Antibody Fv variants against the GIY-YIG domain of UvrC

The target is the GIY-YIG domain of UvrABC system protein C from Limosilactobacillus reuteri: DKPGCYLMKNINDQIIYVGKAKNLKNRVRSYFKSSHTGKVAKMVSEVADFETIVTSTNKESFLLEITLIQKHQPYFNI

The starting antibody Fv is: VH: QVQLVQSGAEVKKPGASVKVSCKASGYTFESRSIHWVRQAPGQGLEWMGYIIPMFSKAKYNEKFRGKATMTSDTSASTAYMELSSLRSDDTAVYYCARRMNTGTSFAYWGQGTTVTVSS VL: DIVMTQSPSTLSASVGDRVTITCKASQDISKYLAWYQQKPGKAPKLLISDATKLQSGVPSRFSGSGSGTEFTLTISSLQPDDFATYFCQQAYSIPWTFGQGTKLEIK

Predicted complex (target, then binder):
Amino acid sequence: DKPGCYLMKNINDQIIYVGKAKNLKNRVRSYFKSSHTGKVAKMVSEVADFETIVTSTNKESFLLEITLIQKHQPYFNI
Amino acid sequence: QVQLVQSGAEVKKPGASVKVSCKASGYTFESRSIHWVRQAPGQGLEWMGYIIPMFSKAKYNEKFRGKATMTSDTSASTAYMELSSLRSDDTAVYYCARRMNTGTSFAYWGQGTTVTVSS
Amino acid sequence: DIVMTQSPSTLSASVGDRVTITCKASQDISKYLAWYQQKPGKAPKLLISDATKLQSGVPSRFSGSGSGTEFTLTISSLQPDDFATYFCQQAYSIPWTFGQGTKLEIK
């Protein structure tokens, strides 16, 4: 229930998706509670780990997300 | 600080099942995969697969598909591996392991659970 | 599956010796190679990640080198605590595989 970013990682510890949320726990769980198709289903099938970075504000999470996407160029953010 | 503590040794007869537990502490349990690695007596290490607790989703080494079932209980911060239809060649030490915070290598290991299958 | 072949299988050495253990992969695994030390009755201990990165708390006499298909673990001056079995492990593709081990024994 904290704002921040989450980084989805594959088996090779490569970051394959970066996202932000007002509530990190709820957002990450939502990817895996329902069925998905296409690109999202492919991403979910490849996730082996993830991590979160808690931020003080939603604004910080937005800026952090942009920075992380630019740095890591995650496949599923394209 | 990260700790993985496994259930105790088990002695089983052929045909039985065993469920090994791996209780984790010192990190956010649900986000990190728990891997299972076995070591038969006098032999090397074999990777068996992993589970991601948040998703209750496992990936298996094909060698162990159908033999091993990996599950987890996020409320108890515990991963489980069940071995079915035990045979004498399932006798081994079974380890749970977690990868380092950044990287692919196993930095954190449980103490191992010896499973002995004998008639 | 990627086969990891260690040499030698057994190595006899004395305290103070420089020892080298090699690990060959059956295909290019880039830098995705770990080295572990294991003593009897204990879980493996991570020494080296990503072929060359020494883990915190591991003595600096341990070093790793290599990339692609050939990798080396070196102990520059062997200590009594170093007598153990050493395993390499590829983390490039599943199933992840380990070398068969190298037992380092006191001469």

The target site centres on a strand containing Ala48, Asp49 and Phe50. Around it lie a loop bearing Ile11, Asn12 and Asp13, and helical residues including Lys25, Val28, Arg29, Phe32, Val44 and Ser45. Antibody residues are marked HC (heavy chain) or LC (light chain), and unmarked residues belong to the target. Numbering is sequential along each chain.

All structures and binding outcomes here are computational estimates, and none has been measured. Each design is compared with the parent sequence, meaning the best design up to that point.

What happens when HC p.Thr28Asp and HC p.Phe55Leu are made together? The modelled interaction gets slightly stronger, and this design becomes the parent sequence. HC Thr28 has no steady partner, whereas the aspartate forms a salt bridge with Lys25, and nearby HC Glu30 gains one with Arg29. The smaller HC Leu55 still lies against Phe32 and Phe50 but no longer reaches Val28. Better charge pairing may explain the gain, though neither edit is tested alone.

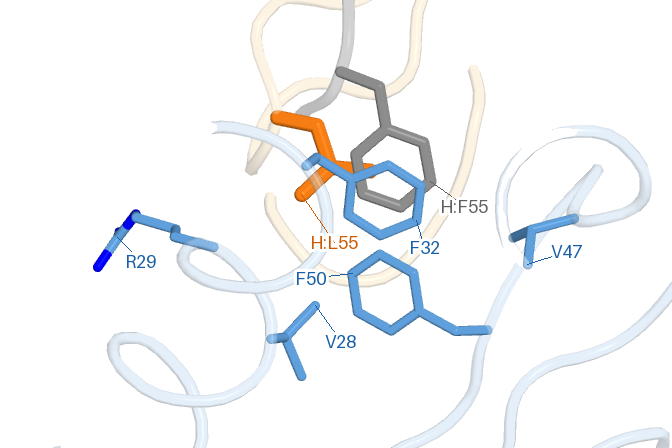
HC p.Phe55Leu, with the old side chain gray, the new one orange, and target residues including Val28, Phe32 and Phe50 blue. The close-ups each come from a single predicted structure, whose polar contacts are dashed; the description keeps to bonds found in a majority of the models.

How does HC p.Gly103Pro fare? It weakens the modelled interaction and is dropped. The glycine backbone in CDR-H3 hydrogen bonds to Asp13, while proline only rests against Asn12 and Asp13. The antibody also shifts, and HC Ser33 loses its backbone bond to Asp49. Proline lacks an amide hydrogen and restricts backbone shape, either of which could be responsible.

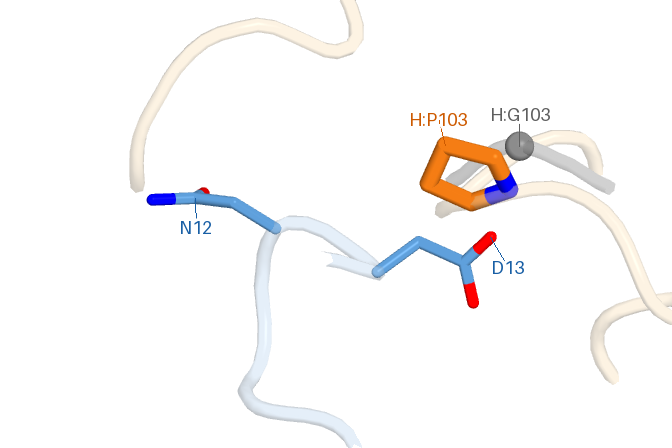
HC p.Gly103Pro beside target Asn12 and Asp13.

What follows from HC p.Met54Glu with HC p.Lys57Ile? The modelled interaction gets weaker, so the parent sequence stands. HC Met54 fits among Lys25, Val28, Arg29 and Phe50. Glutamate keeps Phe50 and forms a salt bridge with Arg29, but the bridges from HC Glu30 to Arg29 and HC Asp28 to Lys25 disappear. HC Ile57 makes fuller contact with Phe32 than the lysine does. The new acid may compete with its neighbours while giving up nonpolar contact.

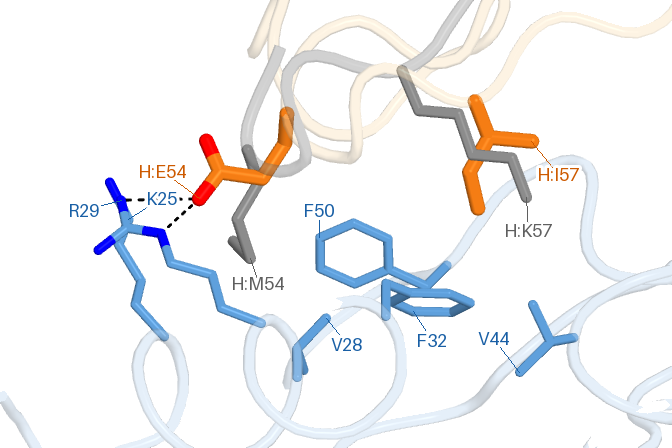
HC p.Met54Glu and HC p.Lys57Ile with target Lys25, Val28, Arg29, Phe32 and Phe50.

What does LC p.Tyr92Lys do? The modelled interaction strengthens, and the edit is carried forward. Both residues bond to Asn12 through the CDR-L3 backbone, so the local contact does not explain the result. Elsewhere, HC Ser31 gains packing and a backbone-to-backbone hydrogen bond with Phe50, and HC Arg99 settles against Ile11, suggesting an indirect effect.

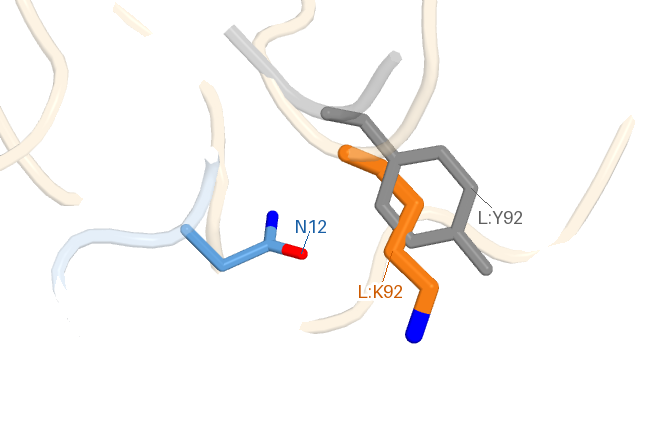
LC p.Tyr92Lys next to target Asn12.

Where do HC p.Ser33Asn and LC p.Lys92Ser lead? They give a far weaker modelled interaction, and neither is kept. In the parent sequence, HC Ser33 bonds to Asp49 through both backbone and side chain, and the LC Lys92 backbone bonds to Asn12. The edited antibody cannot be placed reliably, so its contacts are unknown. Asparagine may be too large beside Asp49, but the light chain edit could also contribute.

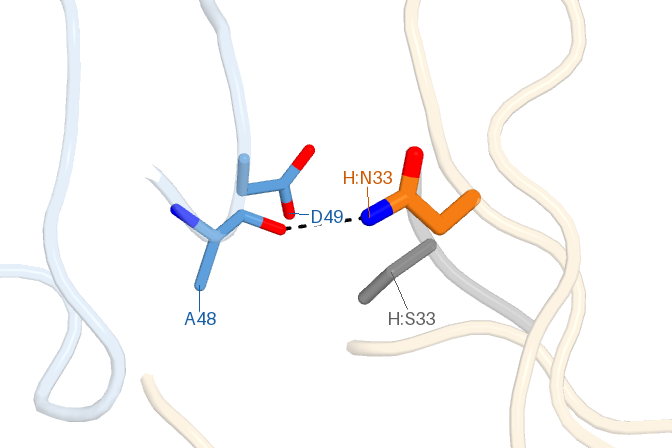
HC p.Ser33Asn with target Ala48 and Asp49.

What comes of pairing HC p.Ser31Phe with HC p.Thr102His? The modelled interaction gets stronger, and both edits join the parent sequence. HC Phe31 preserves the backbone bond with Phe50 and extends its packing to Lys25, Val28 and Thr52. HC His102 only brushes Lys9, Asp13 and Glu51, much as the threonine brushes Asp13. The ring covers more target surface, but the benefit cannot be assigned to either edit alone.

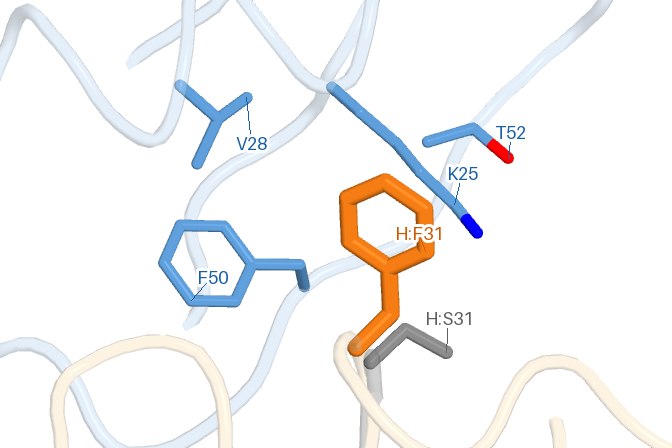
HC p.Ser31Phe among target Lys25, Val28, Phe50 and Thr52.

How does a design with HC p.Arg32Leu and HC p.Leu55Ile compare? Its modelled interaction is about the same, and the parent sequence stays. HC Leu32 touches Asp49 but lacks the arginine's salt bridge, while HC Ile55 meets Phe32 and Phe50 just as leucine does. That bridge seems dispensable, although new CDR-H2 contacts with Val44 and Val47 may offset its loss.

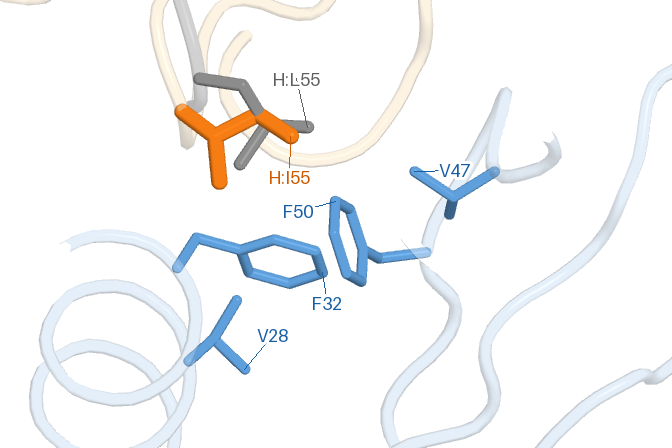
HC p.Leu55Ile near target Val28, Phe32, Val47 and Phe50.

What is the effect of HC p.Phe31Asn? There is little change in the modelled interaction, and phenylalanine stays. Asparagine gives up Lys25, Val28 and Thr52 but retains packing and the backbone bond with Phe50. HC Lys59 and HC Arg99 also gain bonds to the target backbone. The aromatic ring therefore appears optional at this position.

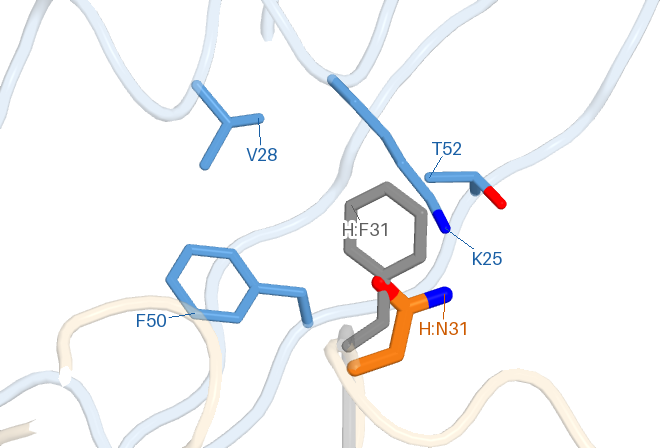
HC p.Phe31Asn with target Lys25, Val28, Phe50 and Thr52.

What do HC p.Ile52Leu, LC p.Ser30Gly and LC p.Ile94Leu do together? They strengthen the modelled interaction, and all three are carried forward. HC Leu52 adds Val47 to the isoleucine's contacts with Ala48 and Phe50. LC Leu94 keeps the contact with Ile11, and LC position 30 has no steady partner either way. HC Lys59 and HC Arg99 gain bonds to the backbones of Ser45 and Asn10, respectively. Leucine's different branching may improve the fit, but the edits' separate shares are unknown.

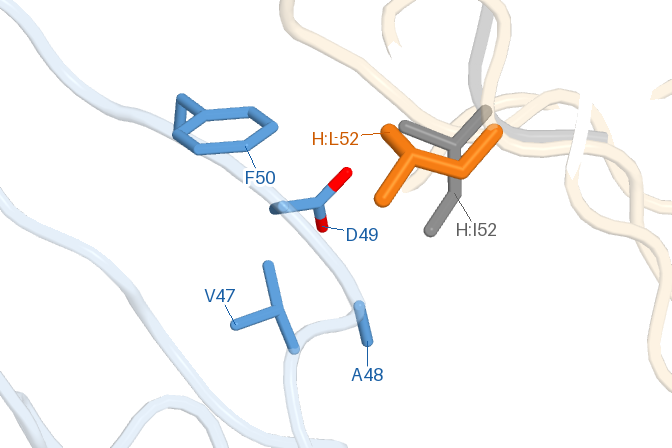
HC p.Ile52Leu beside target Val47, Ala48, Asp49 and Phe50.

How does HC p.Arg32Lys turn out? The modelled interaction holds about level, and the edit is not adopted. Lysine reproduces both the packing and the salt bridge with Asp49, so the two basic side chains appear interchangeable here.

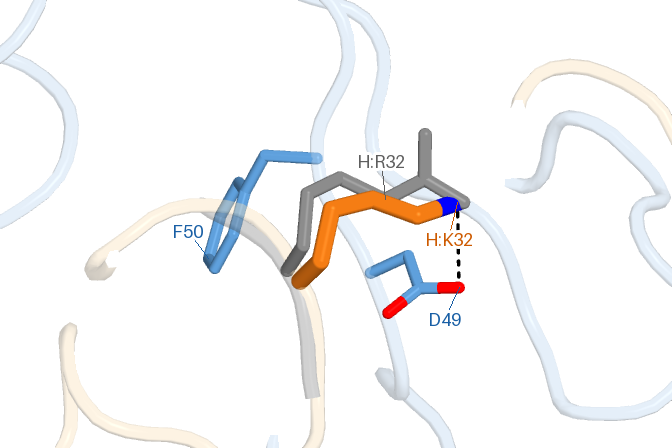
HC p.Arg32Lys with target Asp49 and Phe50.

What if HC p.Arg32Lys comes with HC p.Arg99Asn and HC p.His102Asn? The modelled interaction is essentially unchanged, leaving the parent sequence in place. HC Lys32 again pairs with Asp49. HC Arg99 bonds to the backbones of Asn10 and Ile11, lies against Ile11 and forms a salt bridge with Asp49, whereas asparagine offers just a hydrogen bond to Asp49. HC Asn102 replaces glancing contacts with a hydrogen bond to Lys9, which may compensate.

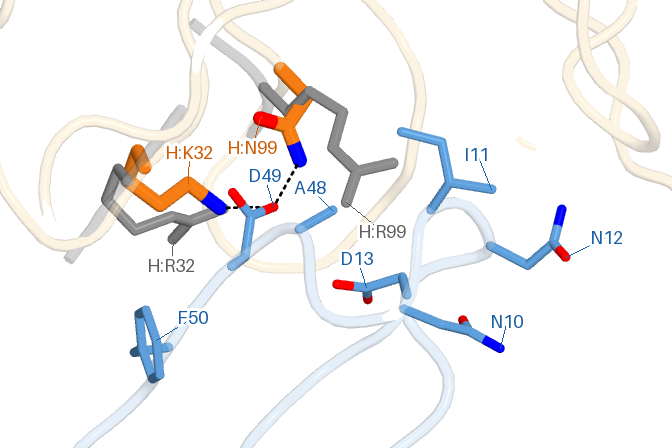
HC p.Arg99Asn and HC p.Arg32Lys with target residues including Asn10, Ile11 and Asp49.

What results from HC p.Phe31Lys plus HC p.Met54Ser? The modelled interaction becomes slightly weaker, and the design is set aside. HC Lys31 keeps Phe50 and adds a hydrogen bond to Thr52, but leaves Lys25. HC Ser54 touches Phe32 in place of Val28, Arg29 and Phe50. The salt bridges from HC Asp28 and HC Glu30 to the Lys25 and Arg29 patch vanish. Both the added positive charge and the reduced packing are plausible causes.

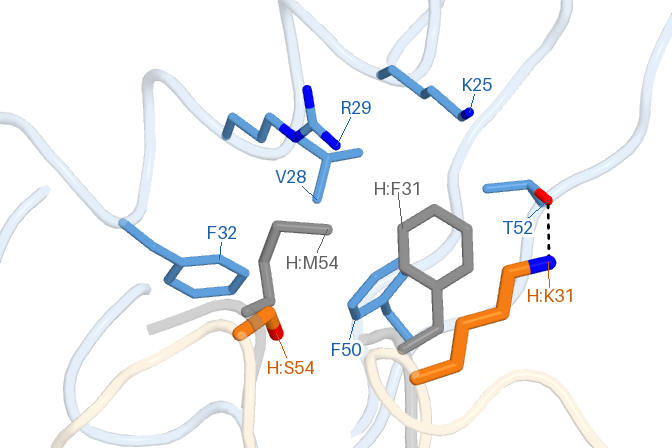
HC p.Phe31Lys and HC p.Met54Ser with target Lys25, Arg29, Phe32, Phe50 and Thr52.

How do HC p.Arg32Lys, HC p.Asn101Leu and HC p.Phe106Leu perform as a set? They leave the modelled interaction much as it is and are not retained. HC Lys32 maintains the Asp49 bridge. HC position 101 grazes Lys9 before the edit and both Lys9 and Asp13 after, while HC position 106 makes no lasting contact in either form. The leucines probably sit too far out to matter much.

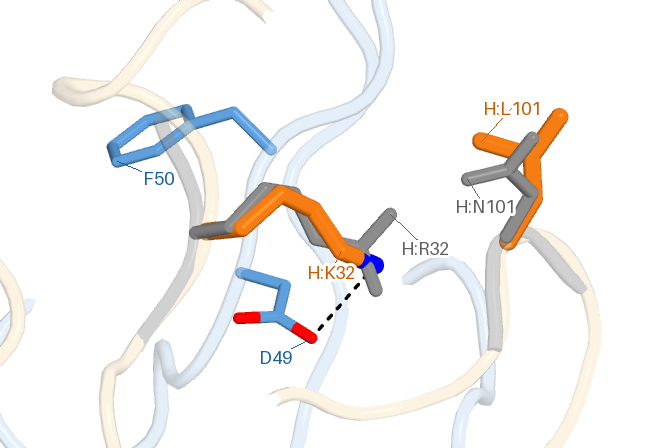
HC p.Arg32Lys and HC p.Asn101Leu with target Asp49 and Phe50.

What does HC p.Thr104Arg bring? No clear change appears in the modelled interaction, so threonine remains. Arginine keeps the packing against Asn12 and adds hydrogen bonds to its backbone and side chain. However, LC Tyr32 loses Asn12, and HC Lys59 and HC Arg99 lose their bonds to Ser45 and Asn10. These gains and losses may cancel.

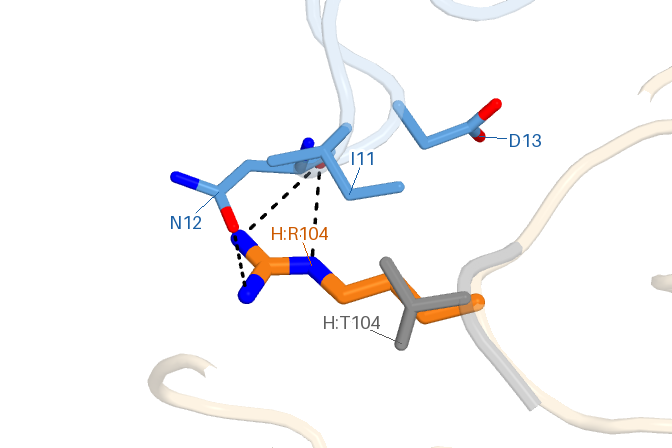
HC p.Thr104Arg beside target Ile11, Asn12 and Asp13.

What happens with HC p.Phe31Lys and HC p.Lys57Tyr? The modelled interaction probably gets weaker, and the parent sequence is kept. HC Lys31 holds on to Phe50, reaches Tyr6 and bonds to Thr52, but it leaves Lys25, and the HC Asp28 salt bridge breaks again. HC Tyr57 rests on Val44 and Ser45 without the lysine's hydrogen bonds to their backbones. The lost polar contacts may outweigh the new ones.

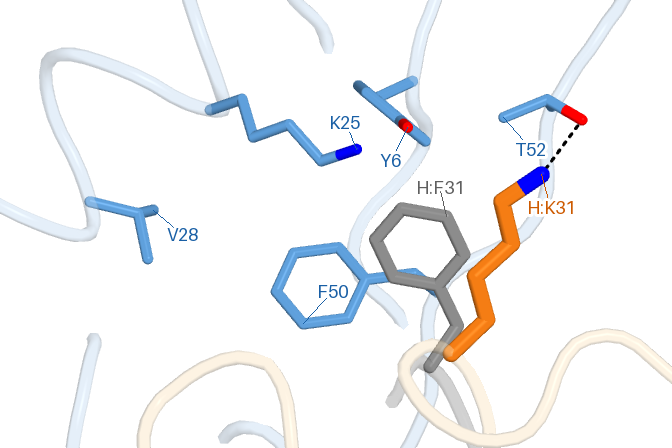
HC p.Phe31Lys near target Tyr6, Lys25, Phe50 and Thr52.

How does the combination of HC p.Phe31Lys, HC p.Arg32Lys and HC p.Leu55Phe fare? A weaker modelled interaction results, and none of the edits is kept. HC Lys31 again trades contact with Lys25 for a bond to Thr52, and the HC Asp28 bridge is lost. HC Phe55 keeps Phe32 and reaches Tyr31, Val44 and Val47, but both it and HC Leu52 come away from Phe50. HC Lys32 still pairs with Asp49 and makes little difference alone, so the other two edits are likelier causes.

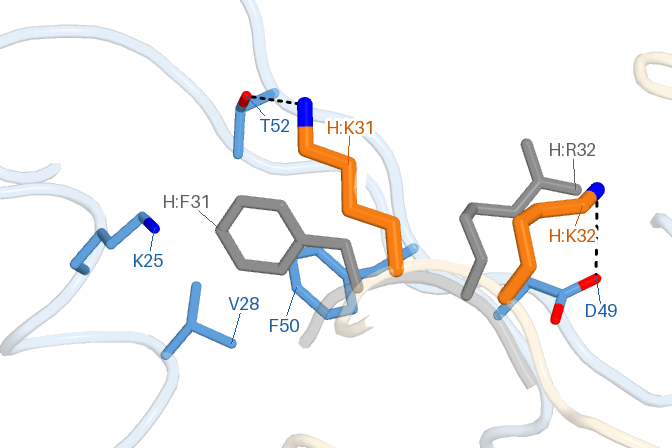
HC p.Phe31Lys and HC p.Arg32Lys with target Lys25, Asp49, Phe50 and Thr52.

What is the outcome of HC p.Met54Trp? The modelled interaction weakens, and methionine stays. Tryptophan keeps Val28, Arg29 and Phe50, adds Lys25 and bonds to the Val28 backbone, while HC Phe31 loses Lys25. These contacts do not readily explain the decline, though a rigid, bulky ring may fit less comfortably than flexible methionine.

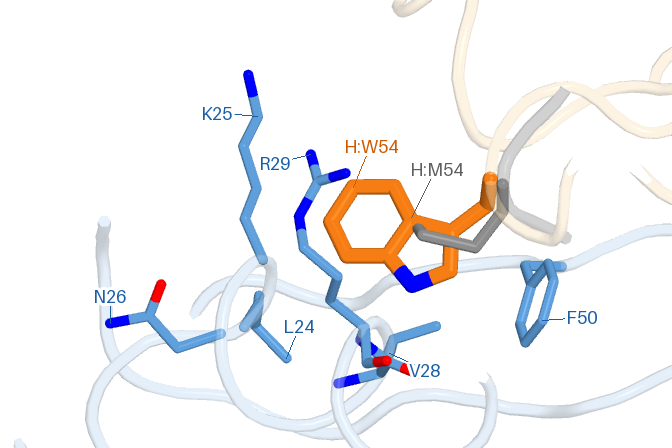
HC p.Met54Trp among target Lys25, Val28, Arg29 and Phe50.

The best design overall carries HC p.Thr28Asp, HC p.Ser31Phe, HC p.Ile52Leu, HC p.Phe55Leu, HC p.Thr102His, LC p.Ser30Gly, LC p.Tyr92Lys and LC p.Ile94Leu. Its modelled interaction is far stronger than the starting antibody's, and its interface is predicted with moderate confidence.

Its sequence is: VH: QVQLVQSGAEVKKPGASVKVSCKASGYDFEFRSIHWVRQAPGQGLEWMGYILPMLSKAKYNEKFRGKATMTSDTSASTAYMELSSLRSDDTAVYYCARRMNHGTSFAYWGQGTTVTVSS VL: DIVMTQSPSTLSASVGDRVTITCKASQDIGKYLAWYQQKPGKAPKLLISDATKLQSGVPSRFSGSGSGTEFTLTISSLQPDDFATYFCQQAKSLPWTFGQGTKLEIK

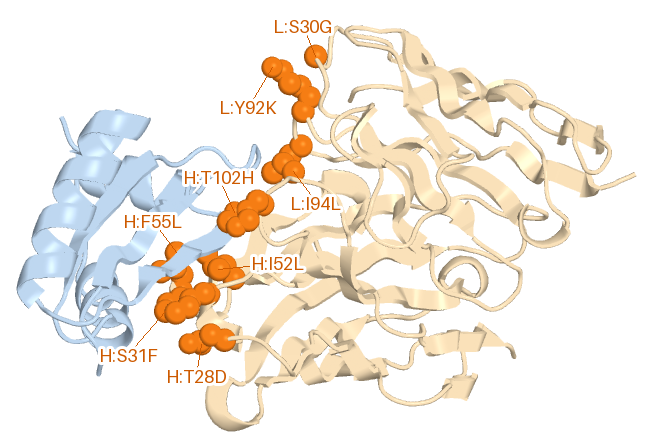
The whole final complex, with the target pale blue, the antibody pale orange and side chains that differ from the start shown as orange spheres.

For this target, the predictions favor a nonpolar cluster around Phe50, built from medium-sized side chains such as HC Leu52, HC Met54 and leucine or isoleucine at HC position 55. Beside it, they favor acidic HC Asp28 and HC Glu30 facing Lys25 and Arg29. The target strand is held by the backbone of HC position 31, where phenylalanine and asparagine do similarly well, and by small HC Ser33. At the target loop, the favored arrangement has HC Gly103 bonding to Asp13, the backbones of LC Ala91 and LC Lys92 bonding to Asn12, and nonpolar LC Leu94 and LC Trp96 covering Ile11. Lysine is preferred to tyrosine at LC position 92, for no evident local reason.

The predictions tolerate the substitutions tried at HC positions 32, 99, 101, 104 and 106, several only in combination. They disfavor proline at HC position 103 and tryptophan at HC position 54. Less certainly, because these edits come with others, they disfavor asparagine at HC position 33, glutamate or serine at HC position 54, replacing HC Lys57, and lysine at HC position 31, which always coincides with losing the HC Asp28 bridge to Lys25.